User: My target is a Planctomycetota protein containing a DNA mimic DMP19 C-terminal domain. The site is mostly helical, and the binder is an antibody Fv.

Target: MNDPSTIVAERFDRIVADMASNGCARPDDLAENDRTIYYIVSTRCEMDMGGFNSVFDQLLSESELEYLITCLNRLHATSLANAFSRAHEALRAVRFFDDNGGADNMISDFDRADGTGLLEAIEEELRAGEELWMLDSTLAVLP

Starting design: VH: EVKLQESGGGLVQPGGSLKLSCATSGFTFSEYQMYWVRQTPEKRLEWVAYINHDSVFIYYPDTVKGRFTISRDNAKNTLYLQMSRLKSEDTAMYYCARHDKKYGVDYWGQGTTVTVSS VL: DIVLTQSPSSLSASLGDTITITCHASQNVKKSVSWYQQKPGNIPKLLIYKISKLYTGVPSRFSGSGSGTGFTLTISSLQPEDIATYYCQQVHFAELTFGGGTKLEIK

Backbone model:
Amino acid sequence: MNDPSTIVAERFDRIVADMASNGCARPDDLAENDRTIYYIVSTRCEMDMGGFNSVFDQLLSESELEYLITCLNRLHATSLANAFSRAHEALRAVRFFDDNGGADNMISDFDRADGTGLLEAIEEELRAGEELWMLDSTLAVLP
Amino acid sequence: EVKLQESGGGLVQPGGSLKLSCATSGFTFSEYQMYWVRQTPEKRLEWVAYINHDSVFIYYPDTVKGRFTISRDNAKNTLYLQMSRLKSEDTAMYYCARHDKKYGVDYWGQGTTVTVSS
Amino acid sequence: DIVLTQSPSSLSASLGDTITITCHASQNVKKSVSWYQQKPGNIPKLLIYKISKLYTGVPSRFSGSGSGTGFTLTISSLQPEDIATYYCQQVHFAELTFGGGTKLEIK
Repeated sequence: MNDPSTIVAERFDRIVADMASNGCARPDDLAENDRTIYYIVSTRCEMDMGGFNSVFDQLLSESELEYLITCLNRLHATSLANAFSRAHEALRAVRFFDDNGGADNMISDFDRADGTGLLEAIEEELRAGEELWMLDSTLAVLP
Repeated sequence: EVKLQESGGGLVQPGGSLKLSCATSGFTFSEYQMYWVRQTPEKRLEWVAYINHDSVFIYYPDTVKGRFTISRDNAKNTLYLQMSRLKSEDTAMYYCARHDKKYGVDYWGQGTTVTVSS
Repeated sequence: DIVLTQSPSSLSASLGDTITITCHASQNVKKSVSWYQQKPGNIPKLLIYKISKLYTGVPSRFSGSGSGTGFTLTISSLQPEDIATYYCQQVHFAELTFGGGTKLEIK
């Protein structure tokens, strides 16, 4: 089966396995296209594990978020890049990353007065759109 | 009420196979990531398989990779674990476990016992 | 792979005591550290998630803390129903790691 999602998942698995076995301990050591796949797929996986908030609570530093936005723009995933850029702006507005890179902060500590989440509207846009799945066709053909 | 019920455990010889099932109810199964986690006779807890909501991400630890296969049927609200080439060190209580995005692993089934012995 | 080392492996305490259980990670872990209670003959139950947050229905005498490589579960005002084995757990992507457990007995 040449399904793009399967191709991307298998390539991601090889990237992670190579990082673990070959002493490539940091994503910065990856070739550019592997690094792009690493961050996009890791972000999808983390959204499965903990939702959109978890991407920032658990996975991405501020510089890694900036890199992800760059990757999304390079792939012409403009709506996704815009969503992550708006999330970045919201997190900066509450100074999320200022204390130890955000290590002591949880996004749920910044809920609005009415109880809605800081990033909730952006997360709903991402769920309503199908753009994350459409990236698999683009990622699957990266050299 | 969230319910997870495992079945399919039993006594099997080394090299044998078993298929575990986990029937779920009380939540929208197709929206949740799922695990199989086992507890050894020494009371150690070990994950053995992960599957996300739409079966795109599937992971195993090296100890079972190539021998175990996790799957799900979202229409039947059922999780499966196909175990092959079983070894004595696979003897354990096998739990079906739900992963919630907020809480992590928050519900465990009652477990089904797998015993691999000659 | 990340290894979680719990200390002590077993503990005996009196009703009303405050006790602490520690969990040491072999490398820095993020915020998804959980604690589970397994009473004799029962399944594990979630007590604490995200290091310090109480799961639904868990008494406030349970608390969690820590960061980096060191994490602590504290149980105050020990009750007879607290007899159990306690496990710390972390997740990295989808891979779960559990500590070896701490068996708590009331003397």

Expert: All structures and binding effects here are computed predictions, not laboratory measurements. H: and L: mark the binder's heavy and light chains, each numbered sequentially; target residues have no prefix.

User: H:D54 grazes W133, while H:H99 lies against M49 and hydrogen-bonds to its backbone. Does H:D54N+H:H99I enhance predicted binding?

Expert: No, it reduces it sharply, and the start remains the working design. No reliable pose emerges. Isoleucine's side chain cannot make that hydrogen bond, though either edit could be responsible.

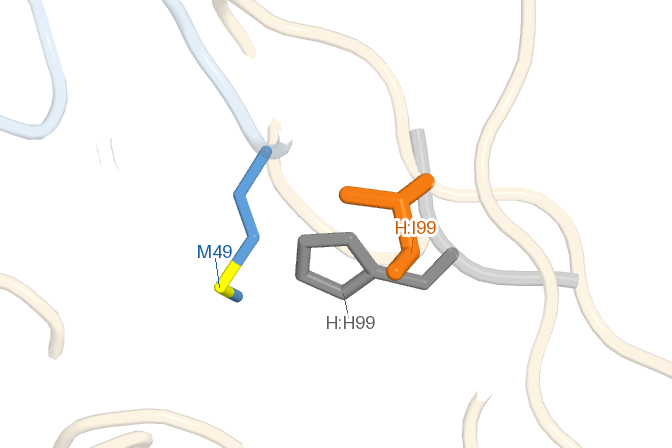
H:H99I beside M49, with the old side chain gray, the new orange and the target blue. Only one of the repeated predictions is pictured each time, with dashes for its possible hydrogen bonds; some don't hold up in repeat predictions, and the text doesn't count them.

User: H:N52 hydrogen-bonds to D48. True or false: H:N52H changes predicted binding very little.

Expert: False; it improves, making this the working design. Histidine keeps the bond and rests against C45 and D48, which probably tightens the fit.

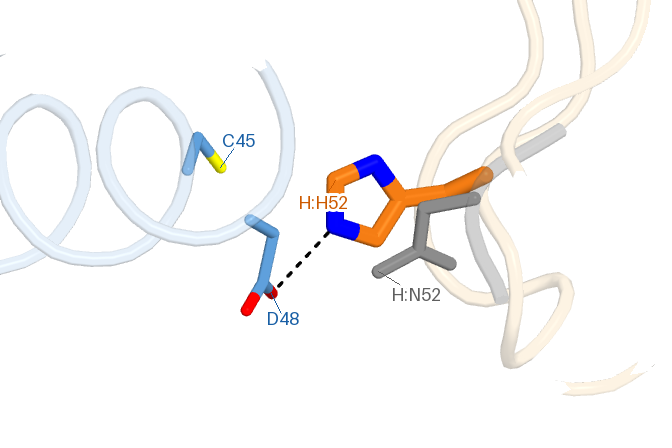
H:N52H beside C45 and D48.

User: I'm considering H:H52N+H:V56F+H:K101S+L:K31R, which undoes that edit. H:V56 grazes S5 and A9, H:K101 touches D48 through G50, and L:K31 contacts D57, Q58, G102, A103, N105 and M106. Better or worse?

Expert: Far better in prediction, so it becomes the working design. H:F56 covers S5, V8, A9 and R44, and H:D54 gains a salt bridge to R44. H:N52 still bonds to D48, H:S101 keeps only G50, and L:R31 keeps Q58 and M106. The added aromatic packing plausibly helps, but no edit is isolated.

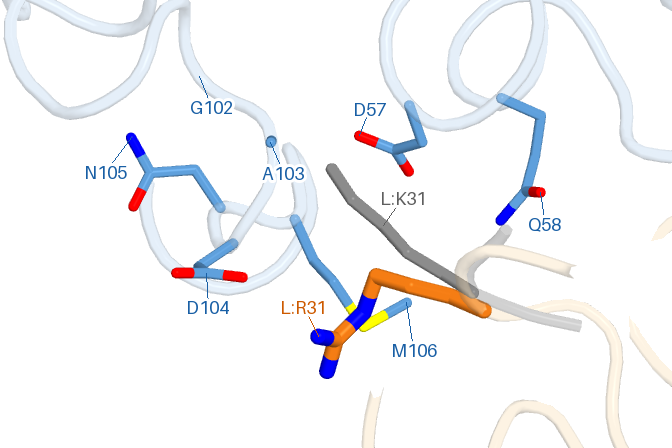
L:K31R near D57, Q58 and G102 through M106.

User: H:D54 and H:F56 hold those new contacts, H:D100 skims M49, and L:S32 skims Q58. Does H:D54F+H:F56P+H:D100S+L:S32K enhance binding?

Expert: No, predicted binding falls steeply, with no dependable pose. Removing both the charge and the ring beside R44 is a possible cause.

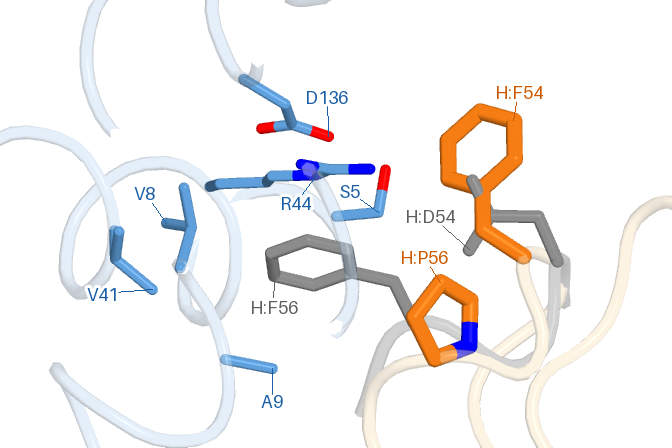
H:F56P+H:D54F overlaid on the earlier pose, near S5, V8, A9 and R44.

User: H:Y50 and H:H99 both touch M49. True or false: H:Y50Q+H:H99L makes little difference.

Expert: False; modelled binding deteriorates greatly, and the binder's placement is uncertain. M49 may need these rings around it, or the histidine's bond to its backbone.

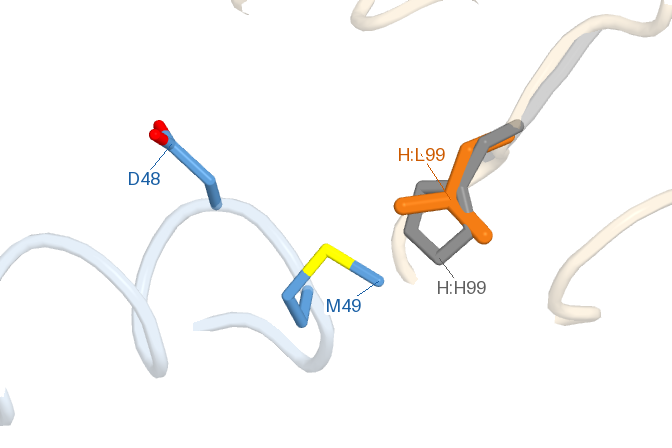
H:H99L overlaid on the earlier pose, near D48 and M49.

User: L:F93 rests against C45. If I order L:F93L, should I expect better or worse binding?

Expert: Worse, by prediction. Leucine still reaches C45, but H:Y59 loses its hydrogen bond to D13. The larger ring may help seat the neighbouring heavy chain.

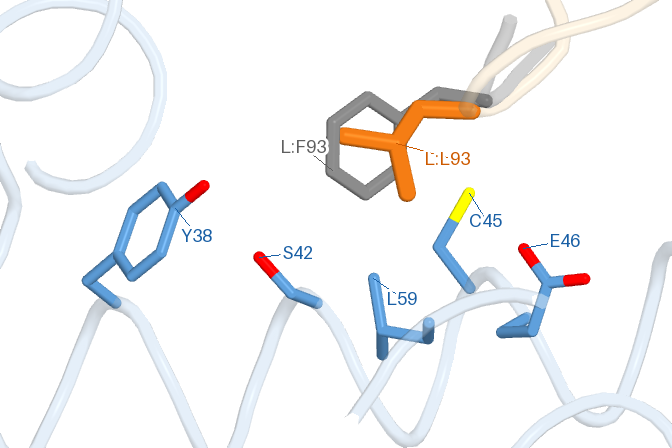
L:F93L near Y38, S42 and C45.

User: Does H:Y59M, replacing that partner of D13, enhance binding?

Expert: No, it reduces predicted binding. Methionine only brushes D13, and the R44 salt bridge disappears. Tyrosine's hydroxyl probably helps position the whole CDR-H2 loop.

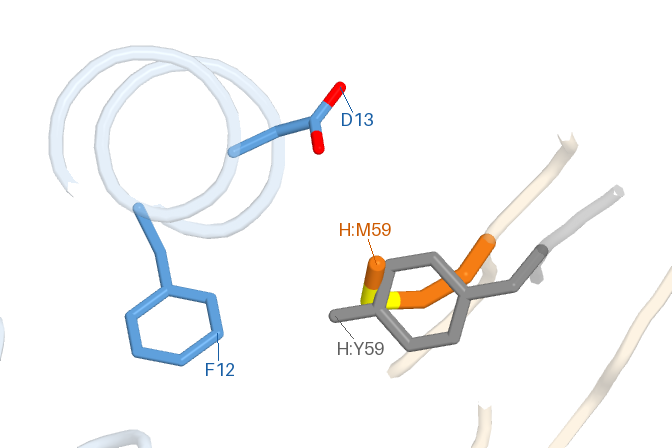
H:Y59M beside F12 and D13.

User: H:Y35 grazes M49, H:Y50 presses against it, L:R31 meets Q58 and M106, and L:F93 meets C45. True or false: H:Y35I+H:Y50F+L:R31F+L:F93Y changes little.

Expert: False; computed binding is much weaker. H:I35 has no stable contact, H:F50 retains M49, L:F31 touches D57 and Q58, and L:Y93 shifts to L59. Losing its C45 contact and the H:Y59 bond to D13 may contribute.

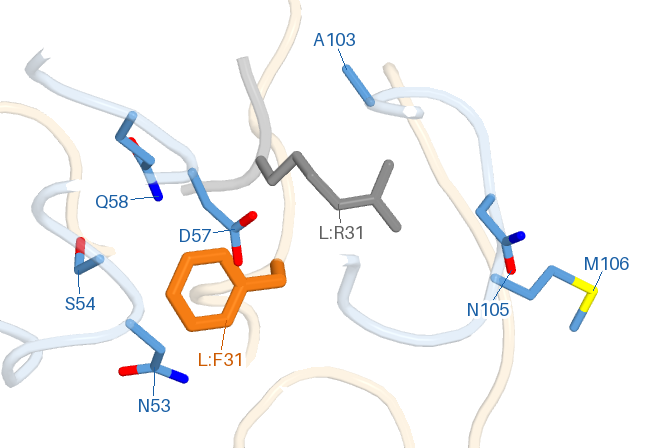
L:R31F near D57, Q58 and M106.

User: H:D54 pairs with R44, and H:S101 touches G50. Would H:D54G+H:S101D be a better or worse order?

Expert: Far worse in prediction, without a trustworthy pose. Glycine cannot form the salt bridge, and the new aspartate might be repelled by nearby D48.

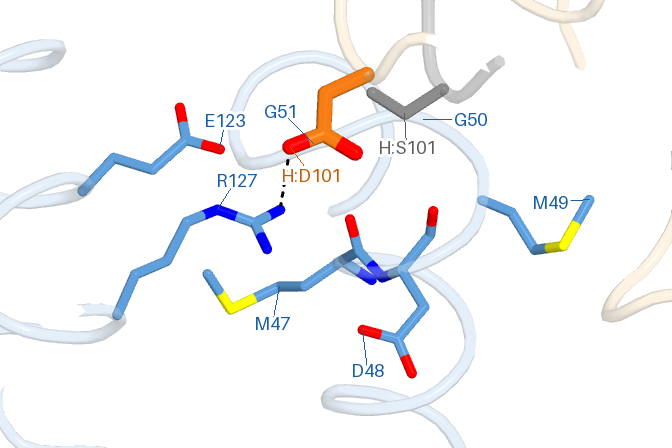
H:S101D near D48, M49 and G50.

User: Does H:D54N+H:Y59H+H:D100L+L:F93H enhance binding? The old residues meet R44, D13, M49 (faintly) and C45, respectively.

Expert: No, expected binding drops heavily. No convincing pose forms, so I can only suspect the combined disturbance of the salt bridge, hydrogen bond and packing.

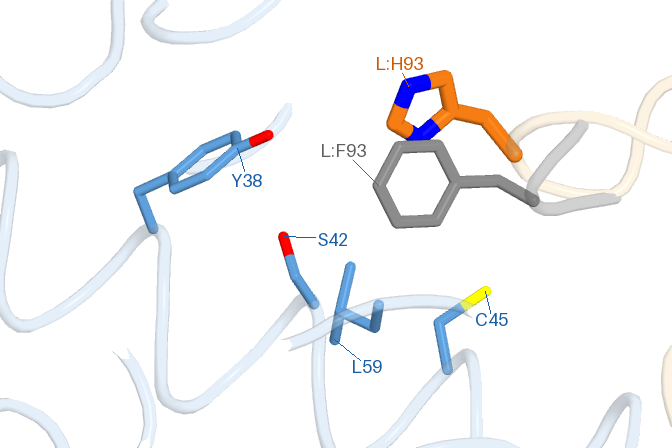
L:F93H overlaid on the earlier pose, near Y38, S42, C45 and L59.

User: H:N52 bonds to D48, and H:F56 spans S5, V8, A9 and R44. True or false: H:N52T+H:F56I hardly matters.

Expert: False; predicted binding deteriorates badly. H:T52 scarcely reaches D48, and H:I56 keeps only S5. The H:H53 bond to D48 and the R44 salt bridge also go. These branched side chains may lack the necessary reach.

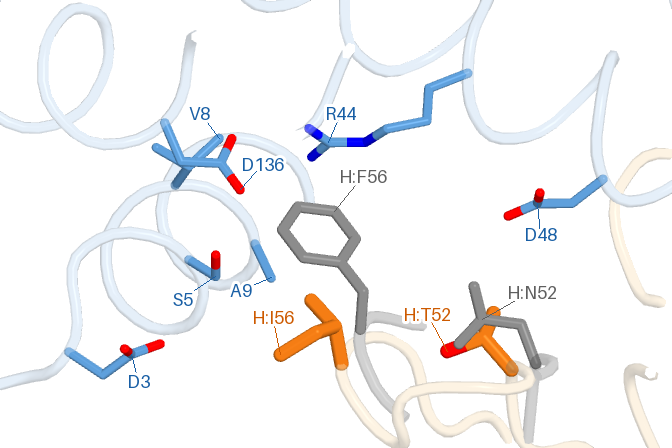
H:F56I+H:N52T near S5, V8, A9, R44 and D48.

User: I'm weighing H:Y50R+H:F56V+H:Y59G+L:S32Y. Currently these positions touch M49, the patch around V8, D13 and, lightly, Q58. Better or worse?

Expert: Much worse, as modelled, with no settled pose. Stripping aromatic side chains from CDR-H2 probably costs packing, though the edits cannot be separated.

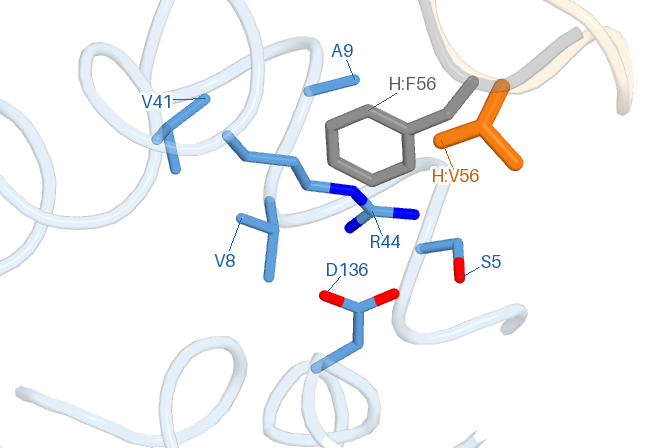
H:F56V overlaid on the earlier pose, near S5, V8, A9 and R44.

User: H:F57 sits against V41, R44 and C45. Does H:F57W enhance binding?

Expert: No, it greatly reduces predicted binding. Tryptophan trades C45 for F12, while H:H53 loses its D48 bond and H:D54 its salt bridge. The bulkier ring seems to displace the loop.

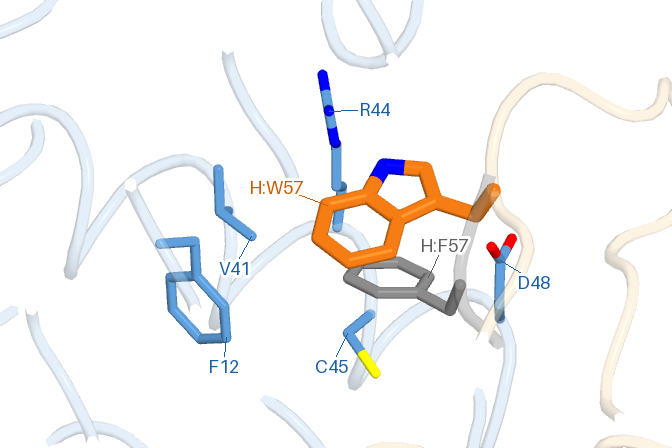
H:F57W near F12, V41, R44 and C45.

User: True or false: H:F57W+H:S101T, also replacing the serine on G50, differs little from the working design.

Expert: False; computed binding is far poorer. H:T101 adds M49 and H:W57 touches A9, V41 and R44, but the same polar links vanish, again suggesting that tryptophan fits badly.

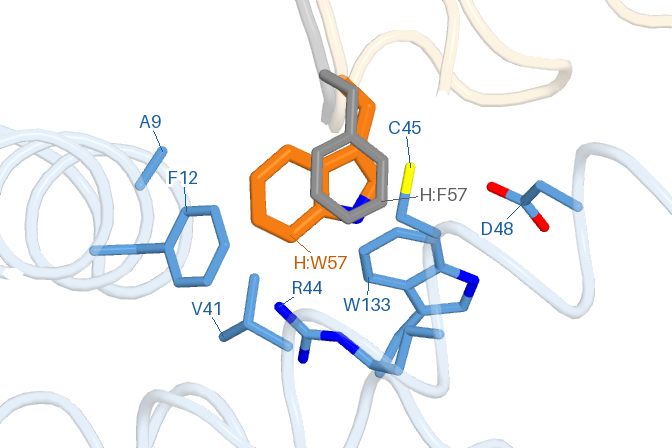
H:F57W near A9, V41, R44 and C45.

User: H:Y59S+L:F93L replaces partners of D13 and C45. Should I expect better or worse?

Expert: Worse; predicted binding drops. H:S59 makes no lasting contact, L:L93 touches S42 and C45, and the R44 salt bridge is lost. Serine is probably too short to reach D13.

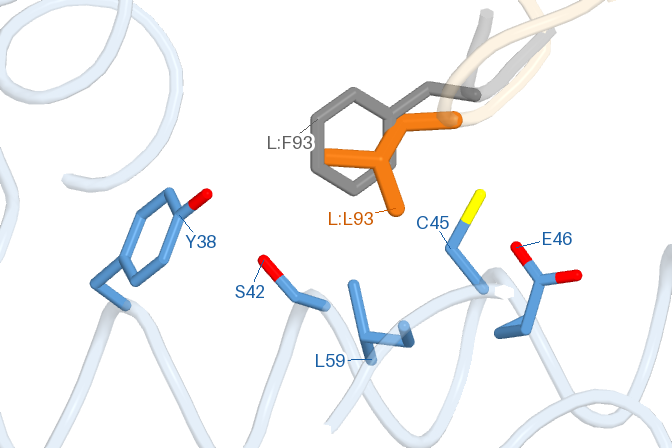
L:F93L near S42, C45 and L59.

User: L:R31 touches M106 and bonds to Q58 through its own backbone, while L:A94 grazes M49. Does L:R31N+L:A94V enhance binding?

Expert: Yes, predicted binding improves, and this becomes the working design. L:N31 hydrogen-bonds to Q58 and lies against it and M106, while L:V94 packs against M49. A compact amide suits glutamine and extra hydrophobic bulk suits methionine, so either edit could help.

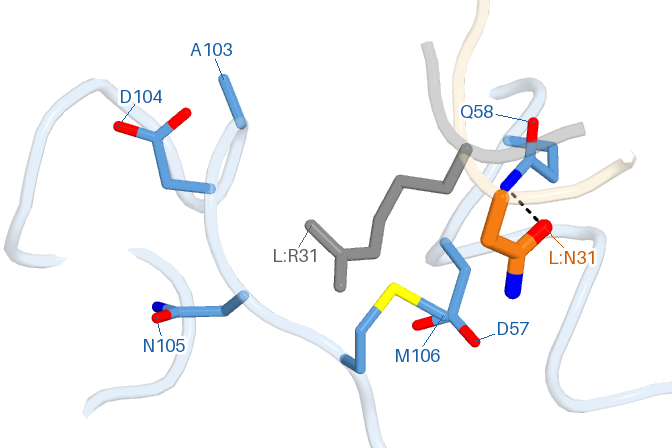
L:R31N near D57, Q58 and M106.

User: Which design is best overall?

Expert: That one, carrying H:V56F+H:K101S+L:K31N+L:A94V. It is predicted to bind far better than the start, with a confidently modelled interface.

Final design: VH: EVKLQESGGGLVQPGGSLKLSCATSGFTFSEYQMYWVRQTPEKRLEWVAYINHDSFFIYYPDTVKGRFTISRDNAKNTLYLQMSRLKSEDTAMYYCARHDSKYGVDYWGQGTTVTVSS VL: DIVLTQSPSSLSASLGDTITITCHASQNVKNSVSWYQQKPGNIPKLLIYKISKLYTGVPSRFSGSGSGTGFTLTISSLQPEDIATYYCQQVHFVELTFGGGTKLEIK

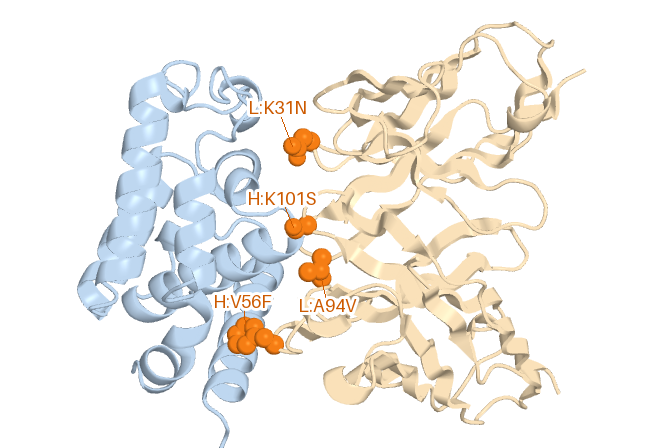
The final complex, with the target pale blue, the binder pale orange and side chains changed from the start as orange spheres.

User: What does this target want from a binder?

Expert: The predictions favor an interface built around CDR-H2. H:F56 covers S5, V8 and A9, and H:F57 covers V41, R44 and C45. Polar partners surround these rings: acidic H:D54 for R44, H:Y59 for D13, and hydrogen-bonding H:Q33, H:N52 and H:H53 for D48. Histidine also suits H:52 in the starting background.

Around M49, they favor packing from H:Y50, H:H99 and L:V94, with small H:S101 at G50 and L:N31 at Q58, although these positions only ever change alongside others. At C45, L:F93 fares better than leucine.

They argue against tryptophan at H:57, replacing H:Y59, and combinations that remove the H:D54 charge, the H:F56 ring or the rings beside M49. An added contact seems of little use when it costs the polar links to R44 and D48.